# A nanobody against the DUF6471 domain-containing protein of Neisseria lactamica

Target sequence: MNKEVQQAWRDKAKGIVKSEMALRNMGYAELAERLKLLGIDENPPNLSNKICRGAFGADFMLQVLTAIGCERVHLK

Starting nanobody, numbered sequentially along the chain: QVQLVESGGGLVQAGGSLRLSCGASGTTSPMEIAGWYRQASGKQRELVASIFGVDIIYYADSVKGRFTISRDNAKNTVYLQMNSLKPEDTAVYYCKALLPEGPRLYPYWGQGTQVTVSS

Here is the predicted structure of the unmutated complex.
């Protein structure tokens, strides 16, 4: 697998999550509290690192988008 | 203003049952994500159960098989059925929910309801 292409896809995933958080003025401390309510135990530094790497699973992405109230994402 | 109102707490003997209810007042917005926390004297507040939609349900290990979370969307109410209660379940139980207001979800807490389980 081409590492440059893989990184580009990870950057896109990171960008979607960060832009939806920014639209809602969502910080990592509040995100961690909301994920806890969904039964997911993450601390704010770990959330930041995981999101910034962009290599998270689809389930994690759904958890974050659900916690911040995002119903739809646009790929382009 | 939006308030979560808990009811159903009280004193019960070990092995007994209680059903907690949490309803939202001051809004017509649904509780999108909701759950129950508890705080025993001298301890940190812990999540015991939560529900999103009809199929994403969490239970703490300490209550699995004994507690059941459910919701009635028509009444905008979330329930916690607590069976086979133990003295260790004694705590103040708090409802927490995320409710939409416009394009955002906002967190709300209830005032808490005392559950006391006697031996």
């Amino acid at each position: 697998m081409n590492k440059e292409v893989q990184q580009a896809w990870r950057d896109k995933a990171k960008g979607i999550v960060k832009s939806e958080m920014a639209l809602r003025n969502m910080g990592y401390a509040e995100l961690a509290e909301r994920l806890k309510l969904l039964g997911i135990d993450e601390n704010p530094p770990n959330l930041s690192n995981k999101i910034c790497r962009g290599a998270f699973g689809a389930d994690f992405m759904l958890q974050v988008l659900t916690a911040i109230g995002c119903e739809r994402v646009h790929l382009k | 203003q939006v308030q979560l109102v808990e009811s159903g707490g009280g004193l019960v003997q070990a092995g007994g049952s209680l059903r907690l209810s949490c309803g939202a007042s001051g809004t017509t917005s649904p509780m999108e994500i909701a759950g129950w926390y508890r705080q025993a004297s001298g301890k940190q507040r812990e999540l015991v159960a939560s529900i999103f939609g009809v199929d994403i349900i969490y239970y703490a290990d300490s209550v699995k098989g004994r507690f059941t979370i459910s919701r009635d969307n028509a009444k905008n109410t979330v329930y916690l059925q607590m069976n086979s209660l133990k003295p260790e379940d004694t705590a103040v139980y708090y409802c927490k929910a995320l409710l939409p207001e416009g394009p955002r979800l906002y967190p709300y807490w209830g005032q808490g309801t005392q559950v006391t389980v006697s031996s």

All structures and binding effects described here are computed predictions, not experimental findings.

## The CDR3 and CDR1 loops

The first trial, G102R+R104P+P107A in CDR3, is disfavored by the calculation, so the starting design remains the template, the best design so far. Binder position 102 finds no steady partner with either residue, and Pro104 rests against target Arg24 as the arginine did. Ala107 gives up the proline's faint contact with target Glu30 and Arg34. Moving a rigid proline may reshape the loop, but no single swap can be blamed.

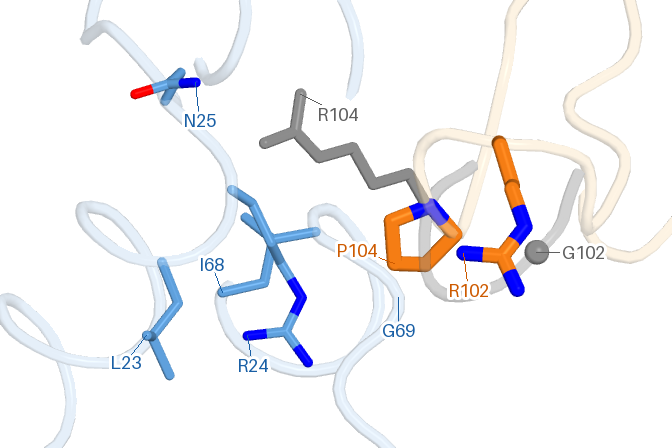
R104P and G102R near target Leu23, Arg24 and Gly69, with old side chains in gray, new ones in orange and target residues in blue. Only one of the repeated predictions is pictured each time, with dashes for its possible hydrogen bonds; the text follows the consensus of the predictions, so the two can differ.

I33V in CDR1 brings a large predicted loss. The binder's Ile33 lies against target Leu37 and Leu38, whereas the valine variant has no reliably modelled binding position. Valine is only one carbon smaller, which suggests that this hydrophobic contact needs isoleucine's full reach.

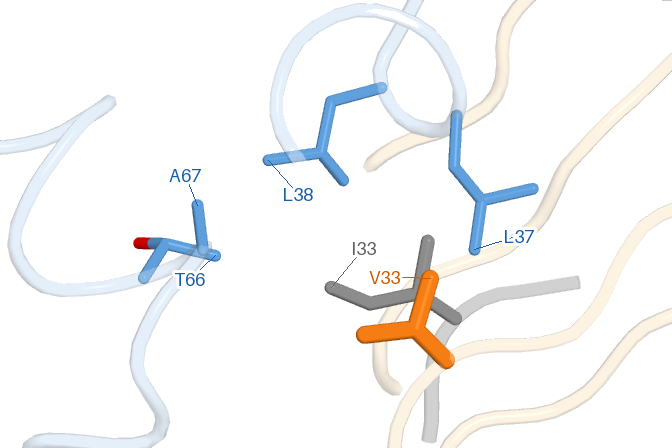
I33V with target Leu37, Leu38, Thr66 and Ala67.

Y106N in CDR3 leaves predicted binding about the same and is not kept. Tyrosine and asparagine both merely graze target Arg34, so the ring seems dispensable. New hydrogen bonds from binder Pro103 and Arg104 to target Arg24 bring no net benefit, perhaps because binder Glu32 also comes near the like-charged target Glu71.

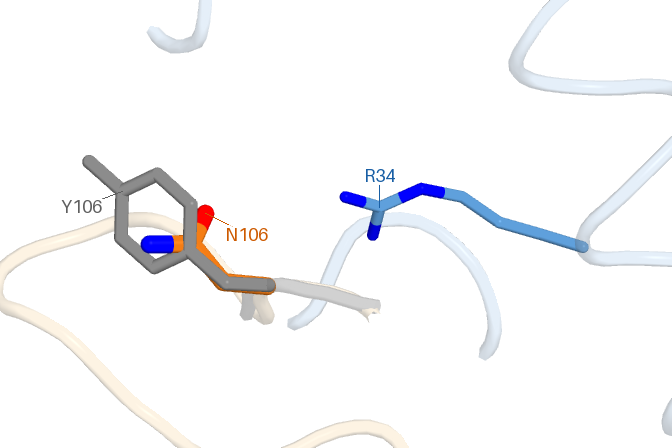
Y106N beside target Arg34.

With T28D in CDR1, the calculation again shows little change, and the template stands. Neither residue makes a lasting contact with the target, so the added charge presumably faces solvent.

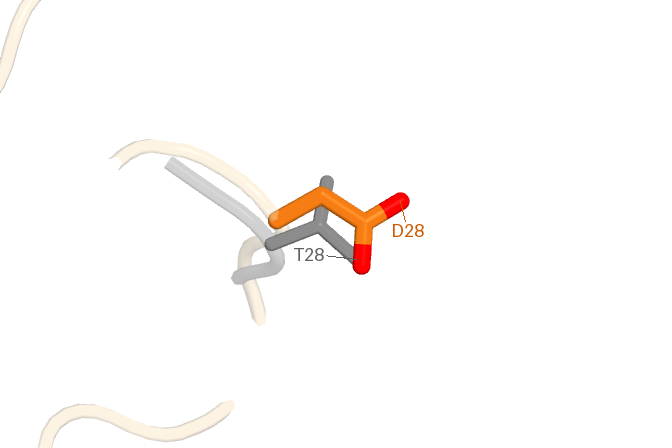
T28D, with no target residue close enough to draw.

P100R in CDR3 is predicted to boost binding greatly and becomes the template. The proline had no steady partner. The binder's new Arg100 lies along target Glu71, forms a salt bridge with it and hydrogen-bonds to the backbone of target Gly69. A long, positive side chain appears well suited to this acidic loop, and may also offset the repulsion from binder Glu32, now close to Glu71.

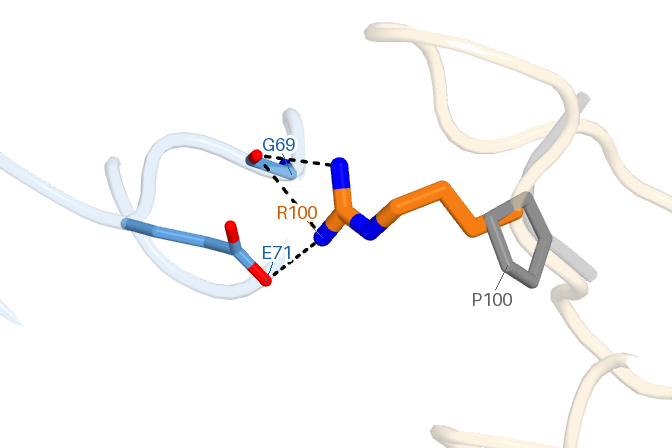
P100R with target Gly69 and Glu71.

## The surface facing target Leu37 and Leu38

F52L+Y58V+Y106H gives a predicted loss. In the binder's CDR2, Leu52 keeps the phenylalanine's contact with target Thr66 but not with Leu38, while Val58 still meets target Gly39. His106, like the tyrosine, only brushes target Arg34. The binder's framework residue Leu47 also loses its contact with target Leu37. Looser packing around the target's leucines is a possible cause, though the swaps cannot be separated.

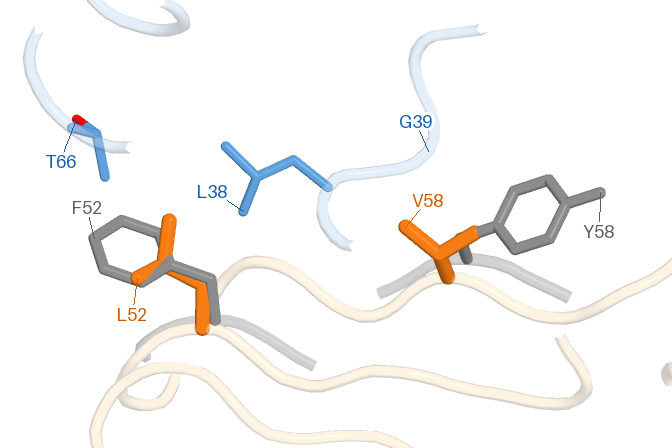
F52L and Y58V with target Leu38, Gly39 and Thr66.

The calculation strongly disfavors G35D in CDR1. The binder's Gly35 sits just within reach of target Leu37. Aspartate instead forms a salt bridge with target Arg34, but with the nanobody docked differently. A charged group probably cannot fit beside the leucine, and the new ion pair does not compensate for the rearrangement.

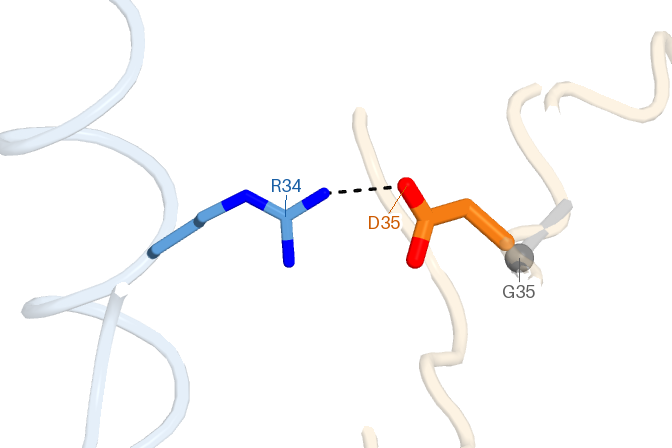
G35D and target Arg34, with the old binder laid onto the new pose.

F52T+P103G+Y106N is favored by the calculation, and all three swaps join Arg100 in the template. Binder Thr52 only skims target Leu38, where phenylalanine packed against both Leu38 and Thr66. The light contact at binder position 103 shifts from target Gly69 to Arg24, and Asn106 stays marginal to target Arg34. Binder Arg104 gains a hydrogen bond to the backbone of target Arg24. Glycine may let CDR3 settle more comfortably, but the credit belongs to the combination, and Y106N alone was neutral earlier.

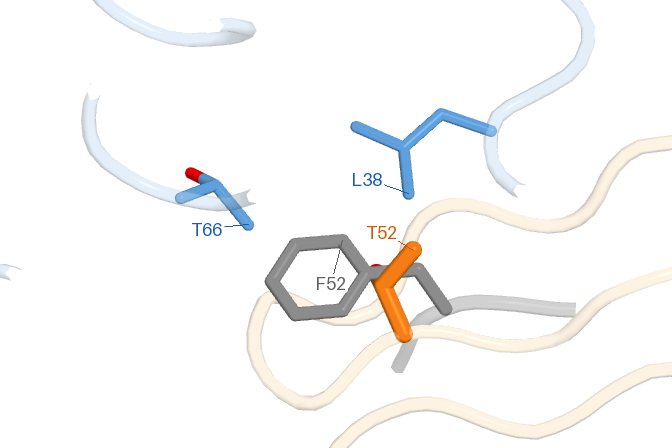
F52T beside target Leu38 and Thr66.

## The contacts at target Arg24, Leu37 and Gly39

R104A makes little predicted difference, and the template keeps its arginine. That CDR3 side chain rests on target Arg24 and hydrogen-bonds to the backbone of target Leu23 and Arg24, while alanine makes no steady contact. These bonds evidently add little, perhaps because water can satisfy the same groups.

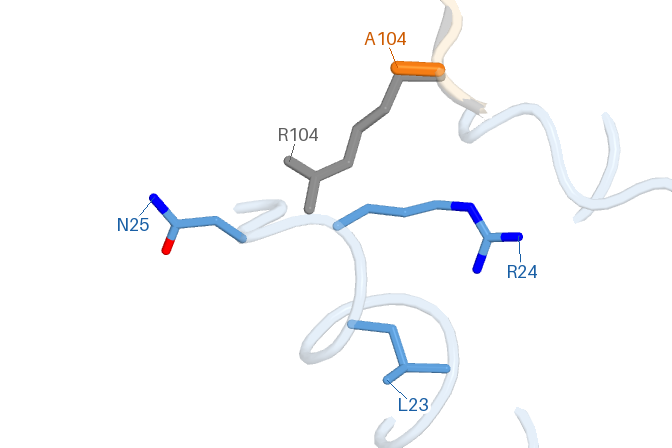
R104A near target Leu23, Arg24 and Asn25.

S50M in CDR2 is predicted to diminish binding sharply. The binder's Ser50 both touches target Leu37 and hydrogen-bonds to its backbone. Methionine reaches target Leu37 and Leu38 but cannot make that bond, and binder Tyr58 loses its packing on target Gly39. The site seems to need a small hydroxyl group more than extra hydrophobic bulk.

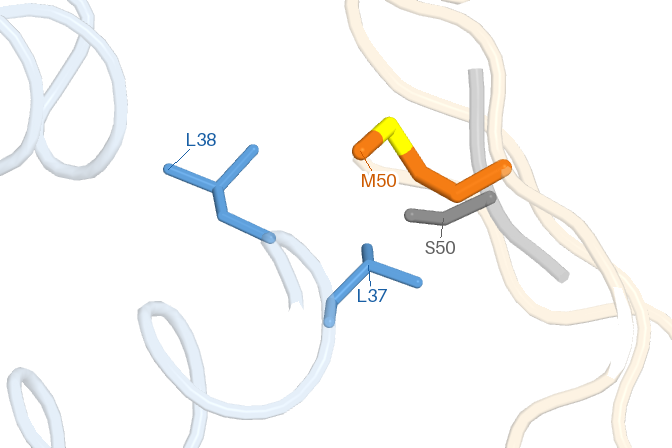
S50M against target Leu37 and Leu38.

A large predicted loss follows Y58L+R100V+R104K. Binder Leu58 only grazes target Lys36, Leu37 and Gly39, where tyrosine packed on Gly39, and neither Val100 nor Lys104 holds a steady contact. Binder Leu105 picks up target Ile68 and the Glu32 repulsion disappears, but these changes do not compensate. Given the single swaps at 100 and 104, losing the Arg100 salt bridge and hydrogen bond is a likely contributor, though it is not isolated here.

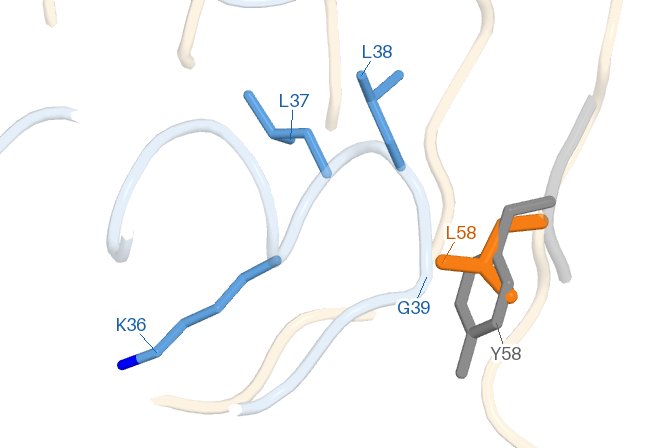
Y58L with target Lys36, Leu37, Leu38 and Gly39.

## Around target Arg34 and Leu37

G35R+L105I+N106D is heavily disfavored by the calculation. In the template, binder Gly35 lies near target Leu37, Leu105 contacts target Arg34 and Gly69, and Asn106 brushes Arg34. The variant yields no dependable complex, so its new contacts cannot be read. Crowding by arginine at 35 is plausible, but the other swaps may contribute.

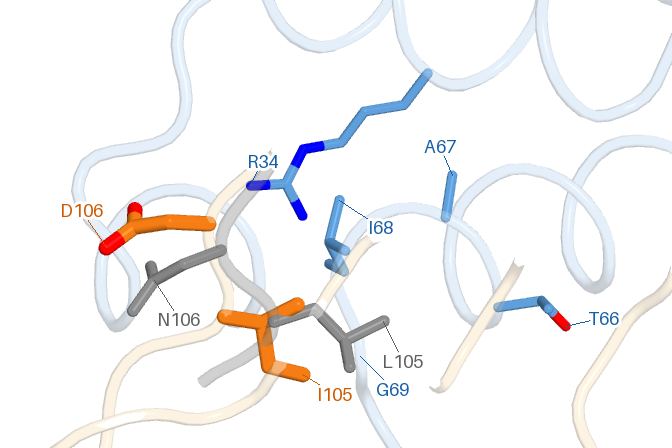
L105I and N106D near target Arg34, Ile68 and Gly69, with the variant laid onto the earlier design's pose.

S50D produces a steep predicted loss. The binder's serine hydrogen-bonded to the backbone of target Leu37, and with aspartate the model finds no convincing way to dock. Like methionine, aspartate lacks the hydroxyl donor, and it would probably bury a charge beside the leucine as well.

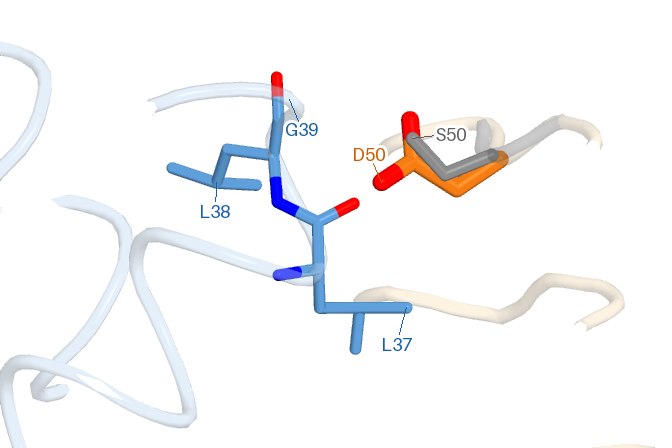
S50D near target Leu37, Leu38 and Gly39, with the variant laid onto the earlier design's pose.

L105M in CDR3 is predicted to diminish binding. Methionine preserves both the leucine's packing on target Gly69 and the hydrogen bond from its own backbone to target Arg34. However, binder Arg100 no longer packs on Gly69, and binder Arg104 loses its bonds to target Leu23 and Arg24. Since removing Arg104's side chain cost little, the likelier explanation is a subtle shift of the whole loop.

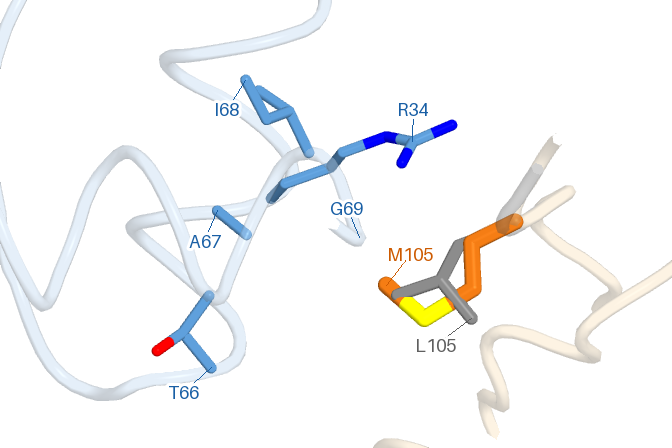
L105M with target Arg34, Ile68 and Gly69.

For G35A, the predicted loss is large. The added methyl group presses on target Leu37, which glycine scarcely reached, and binder Thr52 and Tyr58 gain contact with target Leu38. Yet binder Ser50 stops packing on Leu37, Arg100 stops packing on target Gly69, and Arg104 loses its bond to target Leu23. Even a methyl seems to take up space that Leu37 needs, nudging the interface out of alignment.

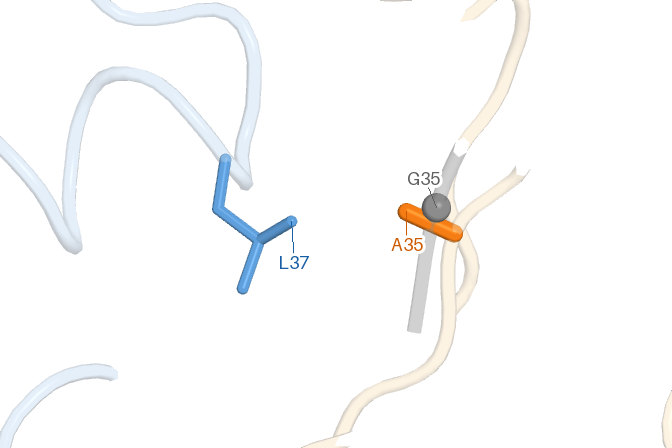
G35A beside target Leu37.

The calculation strongly disfavors G35S+S50D+L98F. The template's Gly35, Ser50 and Leu98 all border target Leu37, with Leu98 also packing on target Arg34, but no trustworthy complex emerges for the variant. S50D alone had that effect, so this trial says little about Ser35 or Phe98.

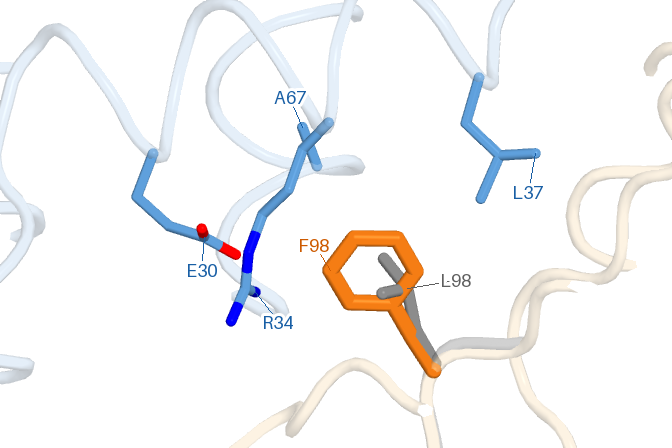
L98F near target Glu30, Arg34 and Leu37, with the variant laid onto the earlier design's pose.

## The whole interface

The best design carries F52T+P100R+P103G+Y106N. It has a confidently modelled interface and is strongly favored over the start by the calculation.

Final sequence: QVQLVESGGGLVQAGGSLRLSCGASGTTSPMEIAGWYRQASGKQRELVASITGVDIIYYADSVKGRFTISRDNAKNTVYLQMNSLKPEDTAVYYCKALLREGGRLNPYWGQGTQVTVSS

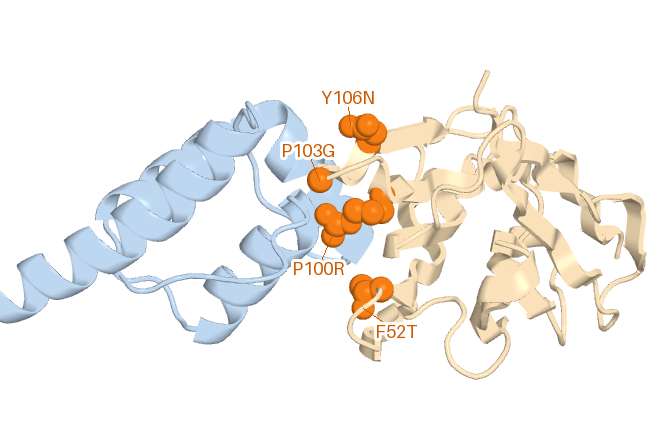
The final complex, with the target pale blue, the binder pale orange and side chains that differ from the start as orange spheres.

The predictions favor a snug pocket for target Leu37, lined by binder Ile33, Tyr37, Leu47, Ser50, Lys96 and Leu98. They call for isoleucine's reach at 33, serine's small hydrogen-bond donor at 50 and no side chain at 35. Beside the pocket, the binder's Tyr58 covers target Gly39, although it was never swapped alone.

In CDR3, the calculation favors arginine at 100 to engage target Glu71 and Gly69, and leucine over methionine at 105. Binder positions 28, 104 and 106 look more tolerant, while Thr52 and Gly103 are supported only as part of a combination. The changes to avoid are shortening Ile33 and adding bulk or charge at 35 or 50, even when a swap offers a new contact of its own.